The target is a nitroreductase from Actinomycetes: MSDWNKGVIEEFRANEGRVGGPFQGAPMILIHHIGARTGTVRVSPLRYFPQDDGSMLIIASKGGAPDNPDWFHNIRANPRFEVAVGTEAFPVEAEVLTADERAAVWPAIVAEAPGFGEYEKKTDRVMPVLRLRRVG

The starting minibinder, our first template, is: SKEKLKEVDDEFKDVLEQLIPGSEKFLLSAVLDMYIKNGLLTKKDVKELKKEIEKMPYVDFEEVKKKVKEKILN

Predicted starting complex, target first:
């Protein structure tokens, strides 16, 4: 884990899930994903999009890179994992949205955060959108 | 050294995995400042790299990573 990641995670934990600087005002989530090859838990801070039904969306954007991020592959291998939002930690189950489900939410995501639309232009990869639902 | 180059690869990978649109220049600036403190780059190298990043209409992470590696090897 990089020193940069450690700094973001420490700030998240010390400030009720808020992270300043470039992340100011963005809803942030810590995902505790399980390494597909190693089985070890890794922690990644991401921006998420809360939904009216209580689910949370995250995007495998990787800045518009041609490859999916490692955490996407880890979540596909182990779709049940712990997350932290605000001051709470709880298990979720992830599903990758189908093309129709993605089409239904993508315009609202880009309207709220237009930069995801710019990432989309950089790559032929359809950046996956995942829905996280609290379990238990 | 190969270990220093791997550290750069790992750091840039982590940044990309969680990148929020619009944060690119700020995050790279923070990483480069950390490299001064860790001894991977000099203040002169980082000043030059920051000037190049500021001129980019959009941040090219692979290009910046390549330039960081070139500075380490020189």
């Amino acid at each position: 884990m990089s020193d940069w990641n450690k700094g973001v995670i420490e700030e998240f934990r010390a400030n009720e899930g808020r992270v300043g600087g470039p992340f100011q005002g963005a809803p942030m989530i810590l995902i505790h994903h399980i390494g597909a090859r190693t089985g070890t838990v890794r922690v990644s801070p991401l921006r998420y999009f809360p939904q009216d039904d209580g689910s949370m969306l995250i995007i495998a954007s990787k800045g518009g890179a041609p490859d999916n991020p490692d955490w996407f592959h880890n979540i596909r291998a182990n779709p049940r994992f712990e997350v932290a939002v605000g001051t709470e930690a709880f298990p979720v189950e992830a599903e990758v949205l189908t093309a129709d489900e993605r089409a239904a939410v993508w315009p609202a995501i880009v309207a709220e955060a237009p930069g995801f639309g710019e990432y989309e232009k950089k790559t032929d990869r359809v950046m996956p959108v995942l829905r996280l639902r609290r379990v238990g | 050294s190969k270990e220093k180059l791997k550290e750069v690869d790992d750091e840039f990978k982590d940044v990309l995995e969680q990148l929020i649109p619009g944060s690119e220049k700020f995050l790279l600036s923070a990483v480069l400042d950390m490299y001064i403190k860790n001894g991977l780059l000099t203040k002169k190298d980082v000043k030059e790299l920051k000037k190049e990043i500021e001129k980019m209409p959009y941040v090219d992470f692979e290009e910046v990573k390549k330039k960081v590696k070139e500075k380490i090897l020189n």

Every structure and every effect on binding here comes from computation, not experiment.

## P21→W

The binder's loop residue P21 rests against the target's G115, F116 and Y119. Is P21→W favourable or unfavourable for binding?

Unfavourable, by prediction, so the template stays. The mutant cannot be placed reliably on the target. Perhaps tryptophan is too bulky here, or the loop needs proline's stiffness.

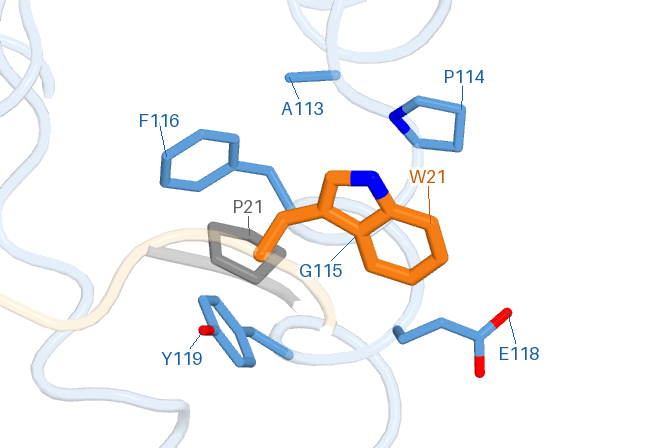
P21→W near target G115, F116 and Y119, with the old side chain gray, the new one orange and target residues blue. Only one of the repeated predictions is pictured each time, with dashes for its possible hydrogen bonds; the text counts only contacts that most of the models share.

## E17→Q

E17, in the binder's first helix, touches target P69 and D70 and makes backbone-mediated hydrogen bonds with D70 and W71. Its charge lies close to D70's. Would E17→Q bind more weakly than the template, or more strongly?

Probably neither; the predictions are roughly equal. Glutamine keeps those contacts and removes the like-charge pairing, which suggests that the repulsion costs little.

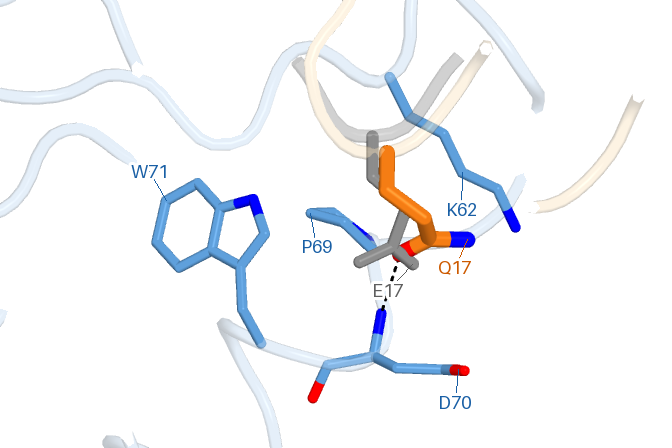
E17→Q beside target P69, D70 and W71.

## F26→Y

In the binder's second helix, F26 leans on target P22. Is F26→Y likely to hurt the interaction?

No, predicted binding stays about the same. Tyrosine only grazes P22, while binder S23 gains contact with target F23 and binder Y58 with target E118. These small shifts may cancel.

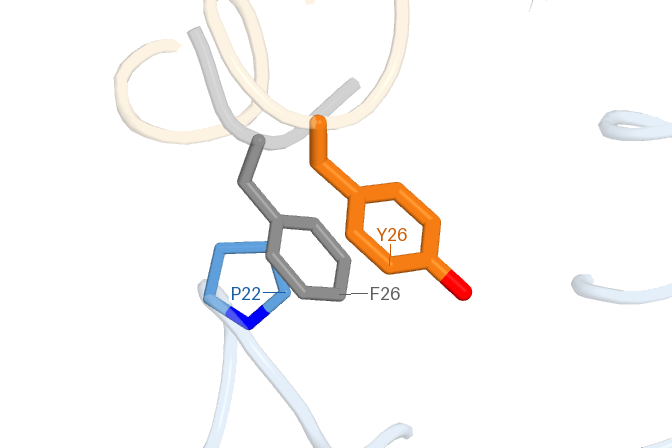
F26→Y next to target P22.

## E17→K

Return to binder E17, which lies against target P69 and the acidic D70. Is reversing its charge with E17→K favourable or unfavourable?

Strongly unfavourable, the prediction says. No dependable bound structure emerges, so contacts cannot tell us why. The target's nearby K62 may repel lysine: one acidic neighbour does not define a site.

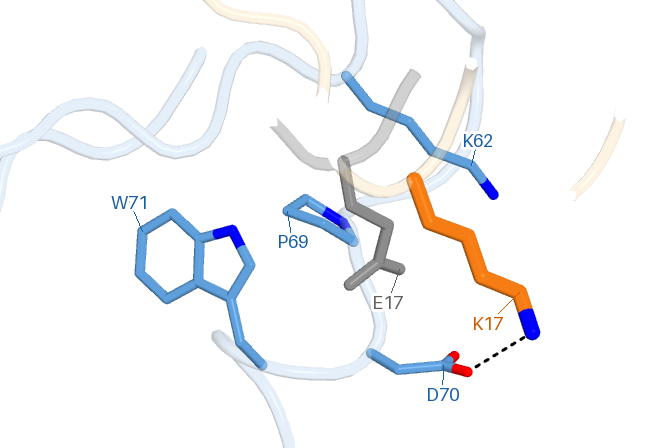
E17→K among target K62, P69, D70 and W71.

## E11→D, L19→F, E24→G and M34→Q

Binder E11 brushes target S2, D3 and W4. Binder L19 meets target G63 and Y119, binder E24 hydrogen-bonds to that tyrosine, and binder M34 touches target D3. Would combining E11→D, L19→F, E24→G and M34→Q weaken binding or strengthen it?

The expected binding is weaker, and the mutant's position on the target is uncertain. Glycine cannot supply E24's side-chain hydrogen bond, which may matter, but we cannot blame any one substitution.

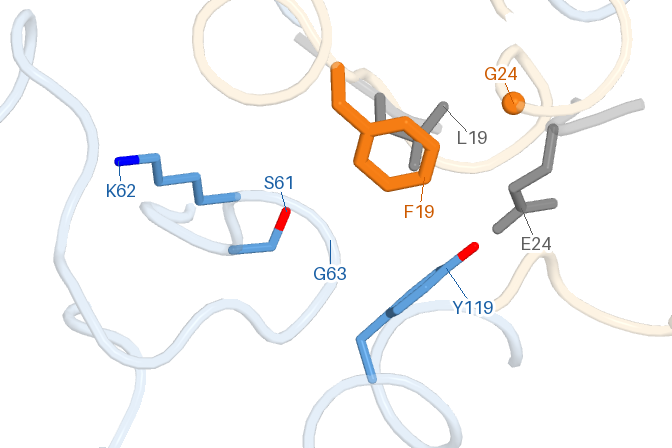
L19→F and E24→G near target G63 and Y119.

## L16→T

L16, in the binder's first helix, just reaches target K62 and G63. Is L16→T likely to do harm?

No, the modelled interaction is about as good. Threonine makes the same glancing contacts, although binder L27 loses touch with target F23. Leucine seems to contribute little here.

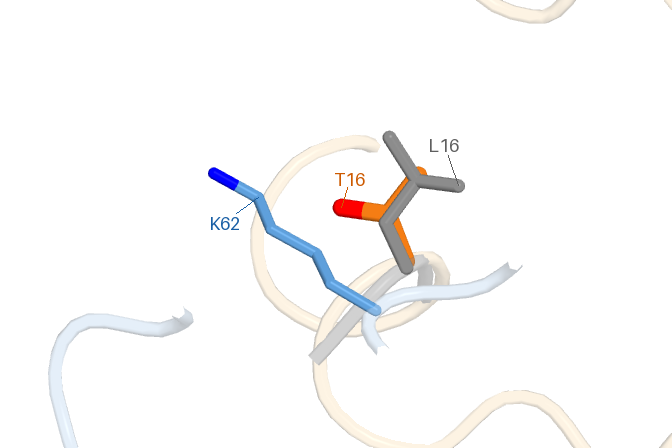
L16→T beside target K62.

## F26→E

Binder F26 still sets its aromatic ring against target P22. Is an acid in its place, F26→E, favourable or unfavourable?

Favourable, by a large predicted margin, and this mutant becomes the template. Glutamate keeps the P22 contact. Binder D14 gains a hydrogen bond to target N5, binder S23 gains one to P22's backbone, and binder E24 settles against target Y119. A flexible, polar side chain may let these neighbours seat better than either aromatic ring does.

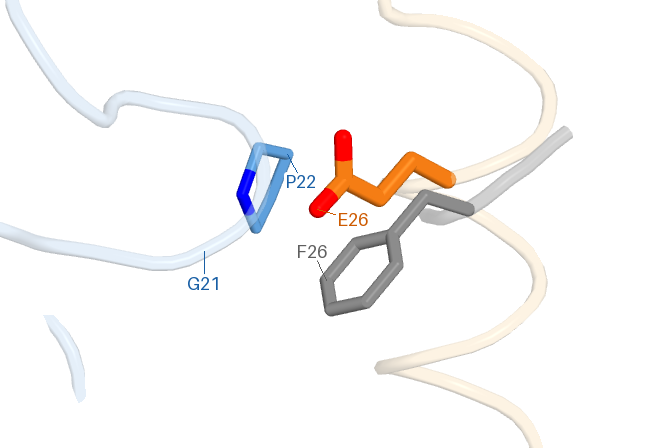
F26→E beside target G21 and P22.

## E24→I

E24, in the binder's second helix, now both presses against target Y119 and hydrogen-bonds to it. Would E24→I bind more weakly or more strongly?

Far more weakly, as modelled. Isoleucine scarcely reaches target Y119 and K122, and binder S23 loses its hold on target P22. Gains elsewhere apparently cannot replace glutamate's reach and its ability to accept a hydrogen bond.

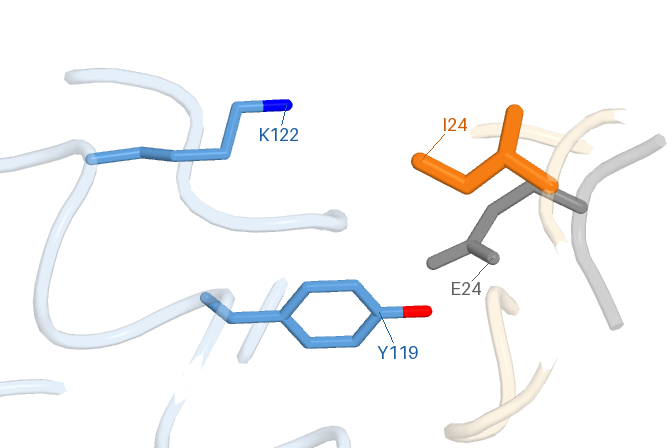
E24→I near target Y119 and K122.

## E24→F

Suppose binder E24, the hydrogen-bond partner of target Y119, becomes aromatic instead. Is E24→F likely to hurt?

Yes, the computed loss is large. Phenylalanine does contact target G63 and Y119, but the hydrogen bond is gone. Binder I20 also parts from target R47, and binder P21 from Y119. Both hydrophobic replacements point to a need for polar bonding here.

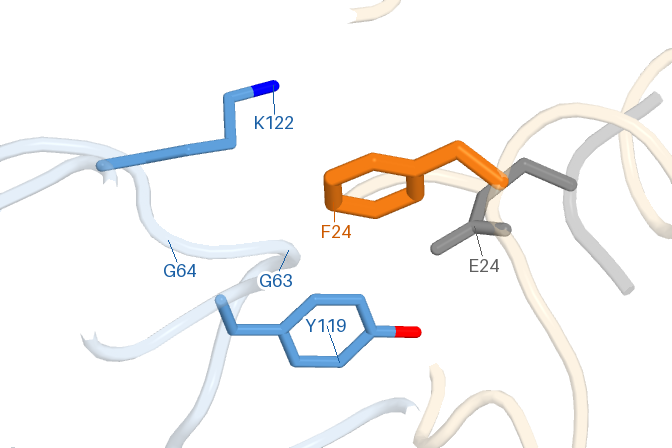
E24→F near target G63, Y119 and K122.

## E17→S

Binder E17 lies along target P69 and D70, while its backbone bonds to target W71. Is shortening it with E17→S favourable or unfavourable?

Neither; the prediction looks neutral, and the template keeps glutamate. Serine gives up P69 and D70 but retains the W71 bond, so a long side chain appears dispensable.

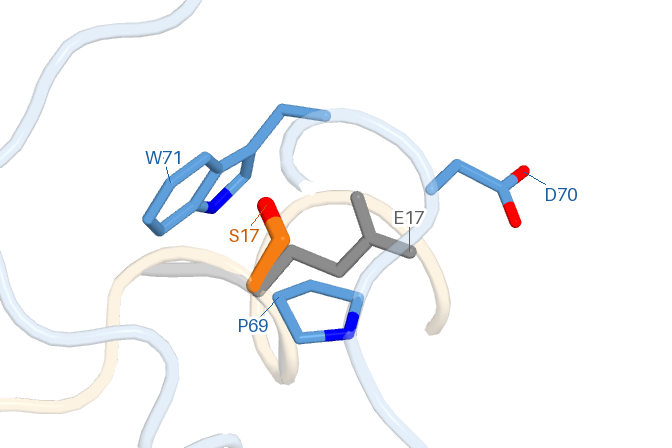
E17→S beside target P69, D70 and W71.

## E11→D

In this template, first-helix residue E11 touches target S2 and hydrogen-bonds to the backbone of target D3 and W4. Would E11→D alone make binding weaker or stronger?

Stronger, by prediction, and we carry it forward. Aspartate keeps both bonds and now lies against W4, while binder A30 reaches target P22. Aspartate often caps the exposed backbone amides at the start of a helix, and its shorter reach may draw the partners closer. The earlier group of substitutions hid this benefit.

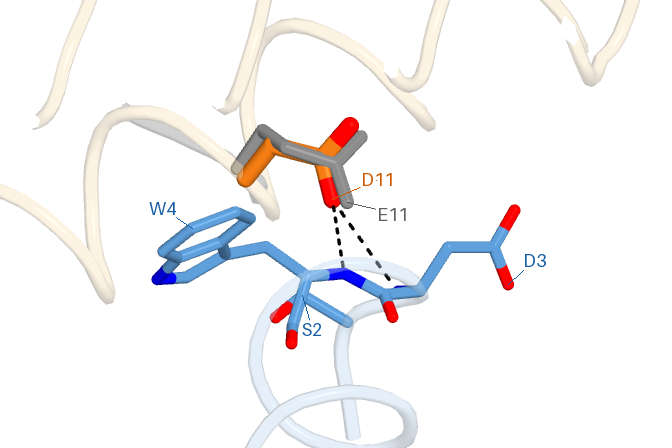
E11→D beside target S2, D3 and W4.

## Q18→S

Q18 ends the binder's first helix, hydrogen-bonding to target W4 and N5 and touching target F23. Is Q18→S likely to hurt the interaction?

Yes, it is predicted to. Serine bonds to the backbone of target P45 but loses glutamine's partners, probably because it is too short to span them.

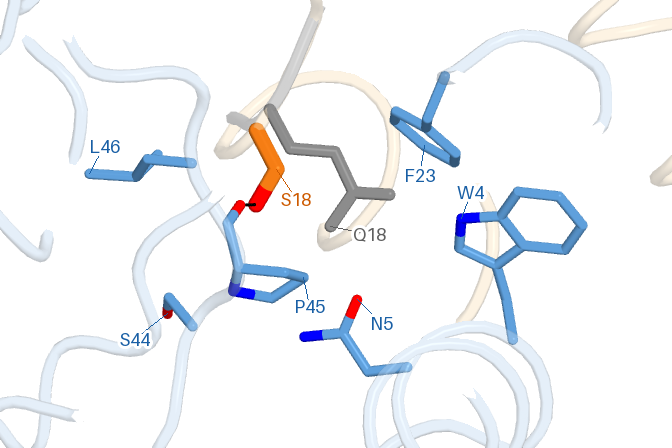
Q18→S among target W4, N5, F23 and P45.

## V15→F

V15, also in the binder's first helix, nestles against target W4. Is enlarging it with V15→F favourable or unfavourable?

Unfavourable, as computed. Phenylalanine still meets W4, and binder Q18 and L19 even gain contacts, so the contacts do not explain the loss. The ring may simply fit less comfortably.

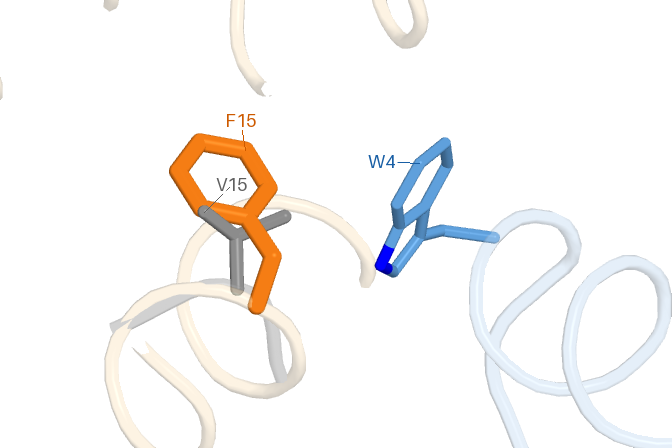
V15→F against target W4.

## E7→K, L27→A, V31→L and Y58→E

Binder E7 sits near the like-charged target D3. Binder L27 touches target W4, P22 and F23, binder V31 touches W4, and binder Y58 has no lasting target partner. Would E7→K, L27→A, V31→L and Y58→E together bind more weakly or more strongly?

More strongly, the prediction says, and all four enter the template. On the binder, K7 skims target D3, A27 keeps only P22, L31 lies against W4, and E58 just reaches target K122. Charge relief at position 7 or repacking around W4 could help, though binder D11 now approaches D3's charge. No single substitution can take the credit.

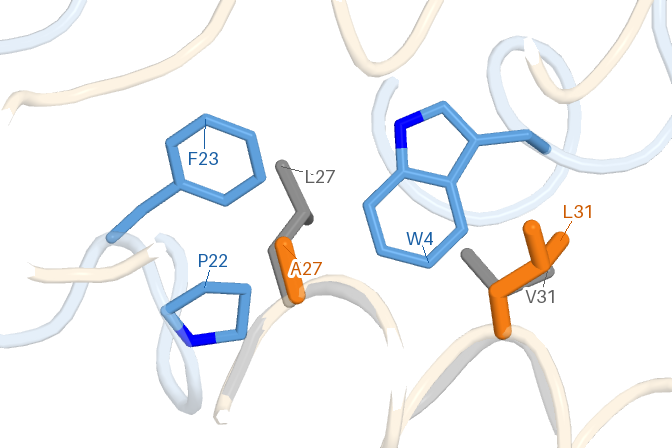
L27→A and V31→L near target W4, P22 and F23.

## E17→L

Binder E17 now touches target K62, P69 and D70, with hydrogen bonds to D70 and W71. Is E17→L likely to hurt?

Yes, predicted binding weakens. Leucine keeps K62 and P69 but loses both hydrogen bonds. Since the tolerated glutamine and serine both preserve the backbone bond to W71, a suitable polar residue may help hold this stretch in place.

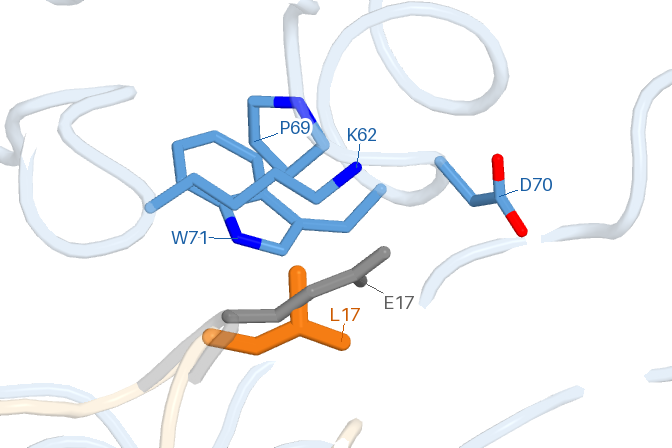
E17→L among target K62, P69, D70 and W71.

## D11→N, L16→Q, L19→Y and I20→D

Binder D11 bonds to the backbone of target D3 and W4, and binder L16 touches target K62. In the binder's loop, L19 grazes target S61, G63 and Y119, while I20 sits against target F23 and R47. Are D11→N, L16→Q, L19→Y and I20→D together favourable or unfavourable?

Very unfavourable, as modelled. Binder N11 and Q16 keep the old partners, and Y19 makes only light contact. Binder D20 forms a salt bridge with R47 and touches target F116, but leaves F23. Burying a charge among aromatic rings may cost more than the bridge repays, though that substitution is not tested alone.

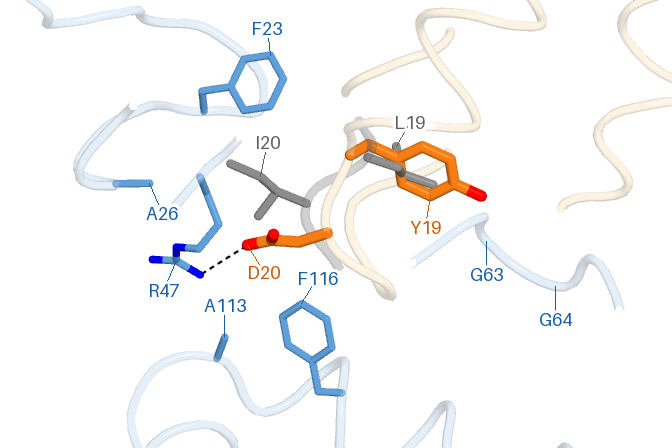
I20→D and L19→Y near target F23, R47, G63 and F116.

## I20→A, P21→L, E26→I and A27→W

Binder I20 meets target F23 and R47, binder P21 meets target G115, F116 and Y119, and binder E26 and A27 both touch target P22. Would I20→A, P21→L, E26→I and A27→W together weaken binding or strengthen it?

Much weaker binding is expected, with no trustworthy arrangement of the complex. Lost loop packing and crowding near P22 are both plausible, but we cannot separate them.

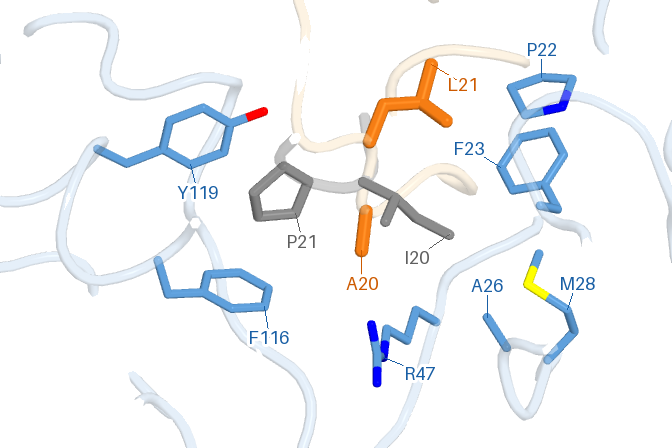
I20→A and P21→L, with the mutant laid onto the template's pose, near target F23, R47, F116 and Y119.

## What the target asks of a binder

The best design carries E7→K, E11→D, F26→E, L27→A, V31→L and Y58→E. Its interface is modelled with confidence, and it is predicted to bind far better than the start: SKEKLKKVDDDFKDVLEQLIPGSEKEALSALLDMYIKNGLLTKKDVKELKKEIEKMPEVDFEEVKKKVKEKILN

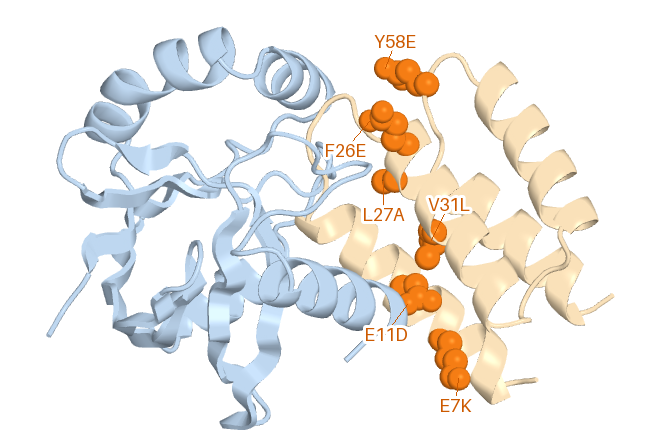
The final complex, with the target pale blue, the binder pale orange and side chains that differ from the start as orange spheres.

In the binder's first helix, the predictions favour a short acid at 11 for the backbone of target D3 and W4, compact valine at 15 against W4, and glutamine at 18 to reach target N5. Binder position 17 accepts glutamate, glutamine or serine, each keeping the backbone bond to target W71.

In the loop, they favour keeping I20 against target F23 and R47, although it is only changed in groups, and P21 against target G115, F116 and Y119. In the second helix, they favour glutamate at 24 to bond with Y119, and at 26 beside target P22. Binder A27 and L31 have support only alongside K7 and E58.

The predictions argue against bulky rings at binder positions 15 and 21, lysine or leucine at 17, serine at 18, and hydrophobic residues at 24. New contacts, even a salt bridge, are worth weighing against the fit they disturb.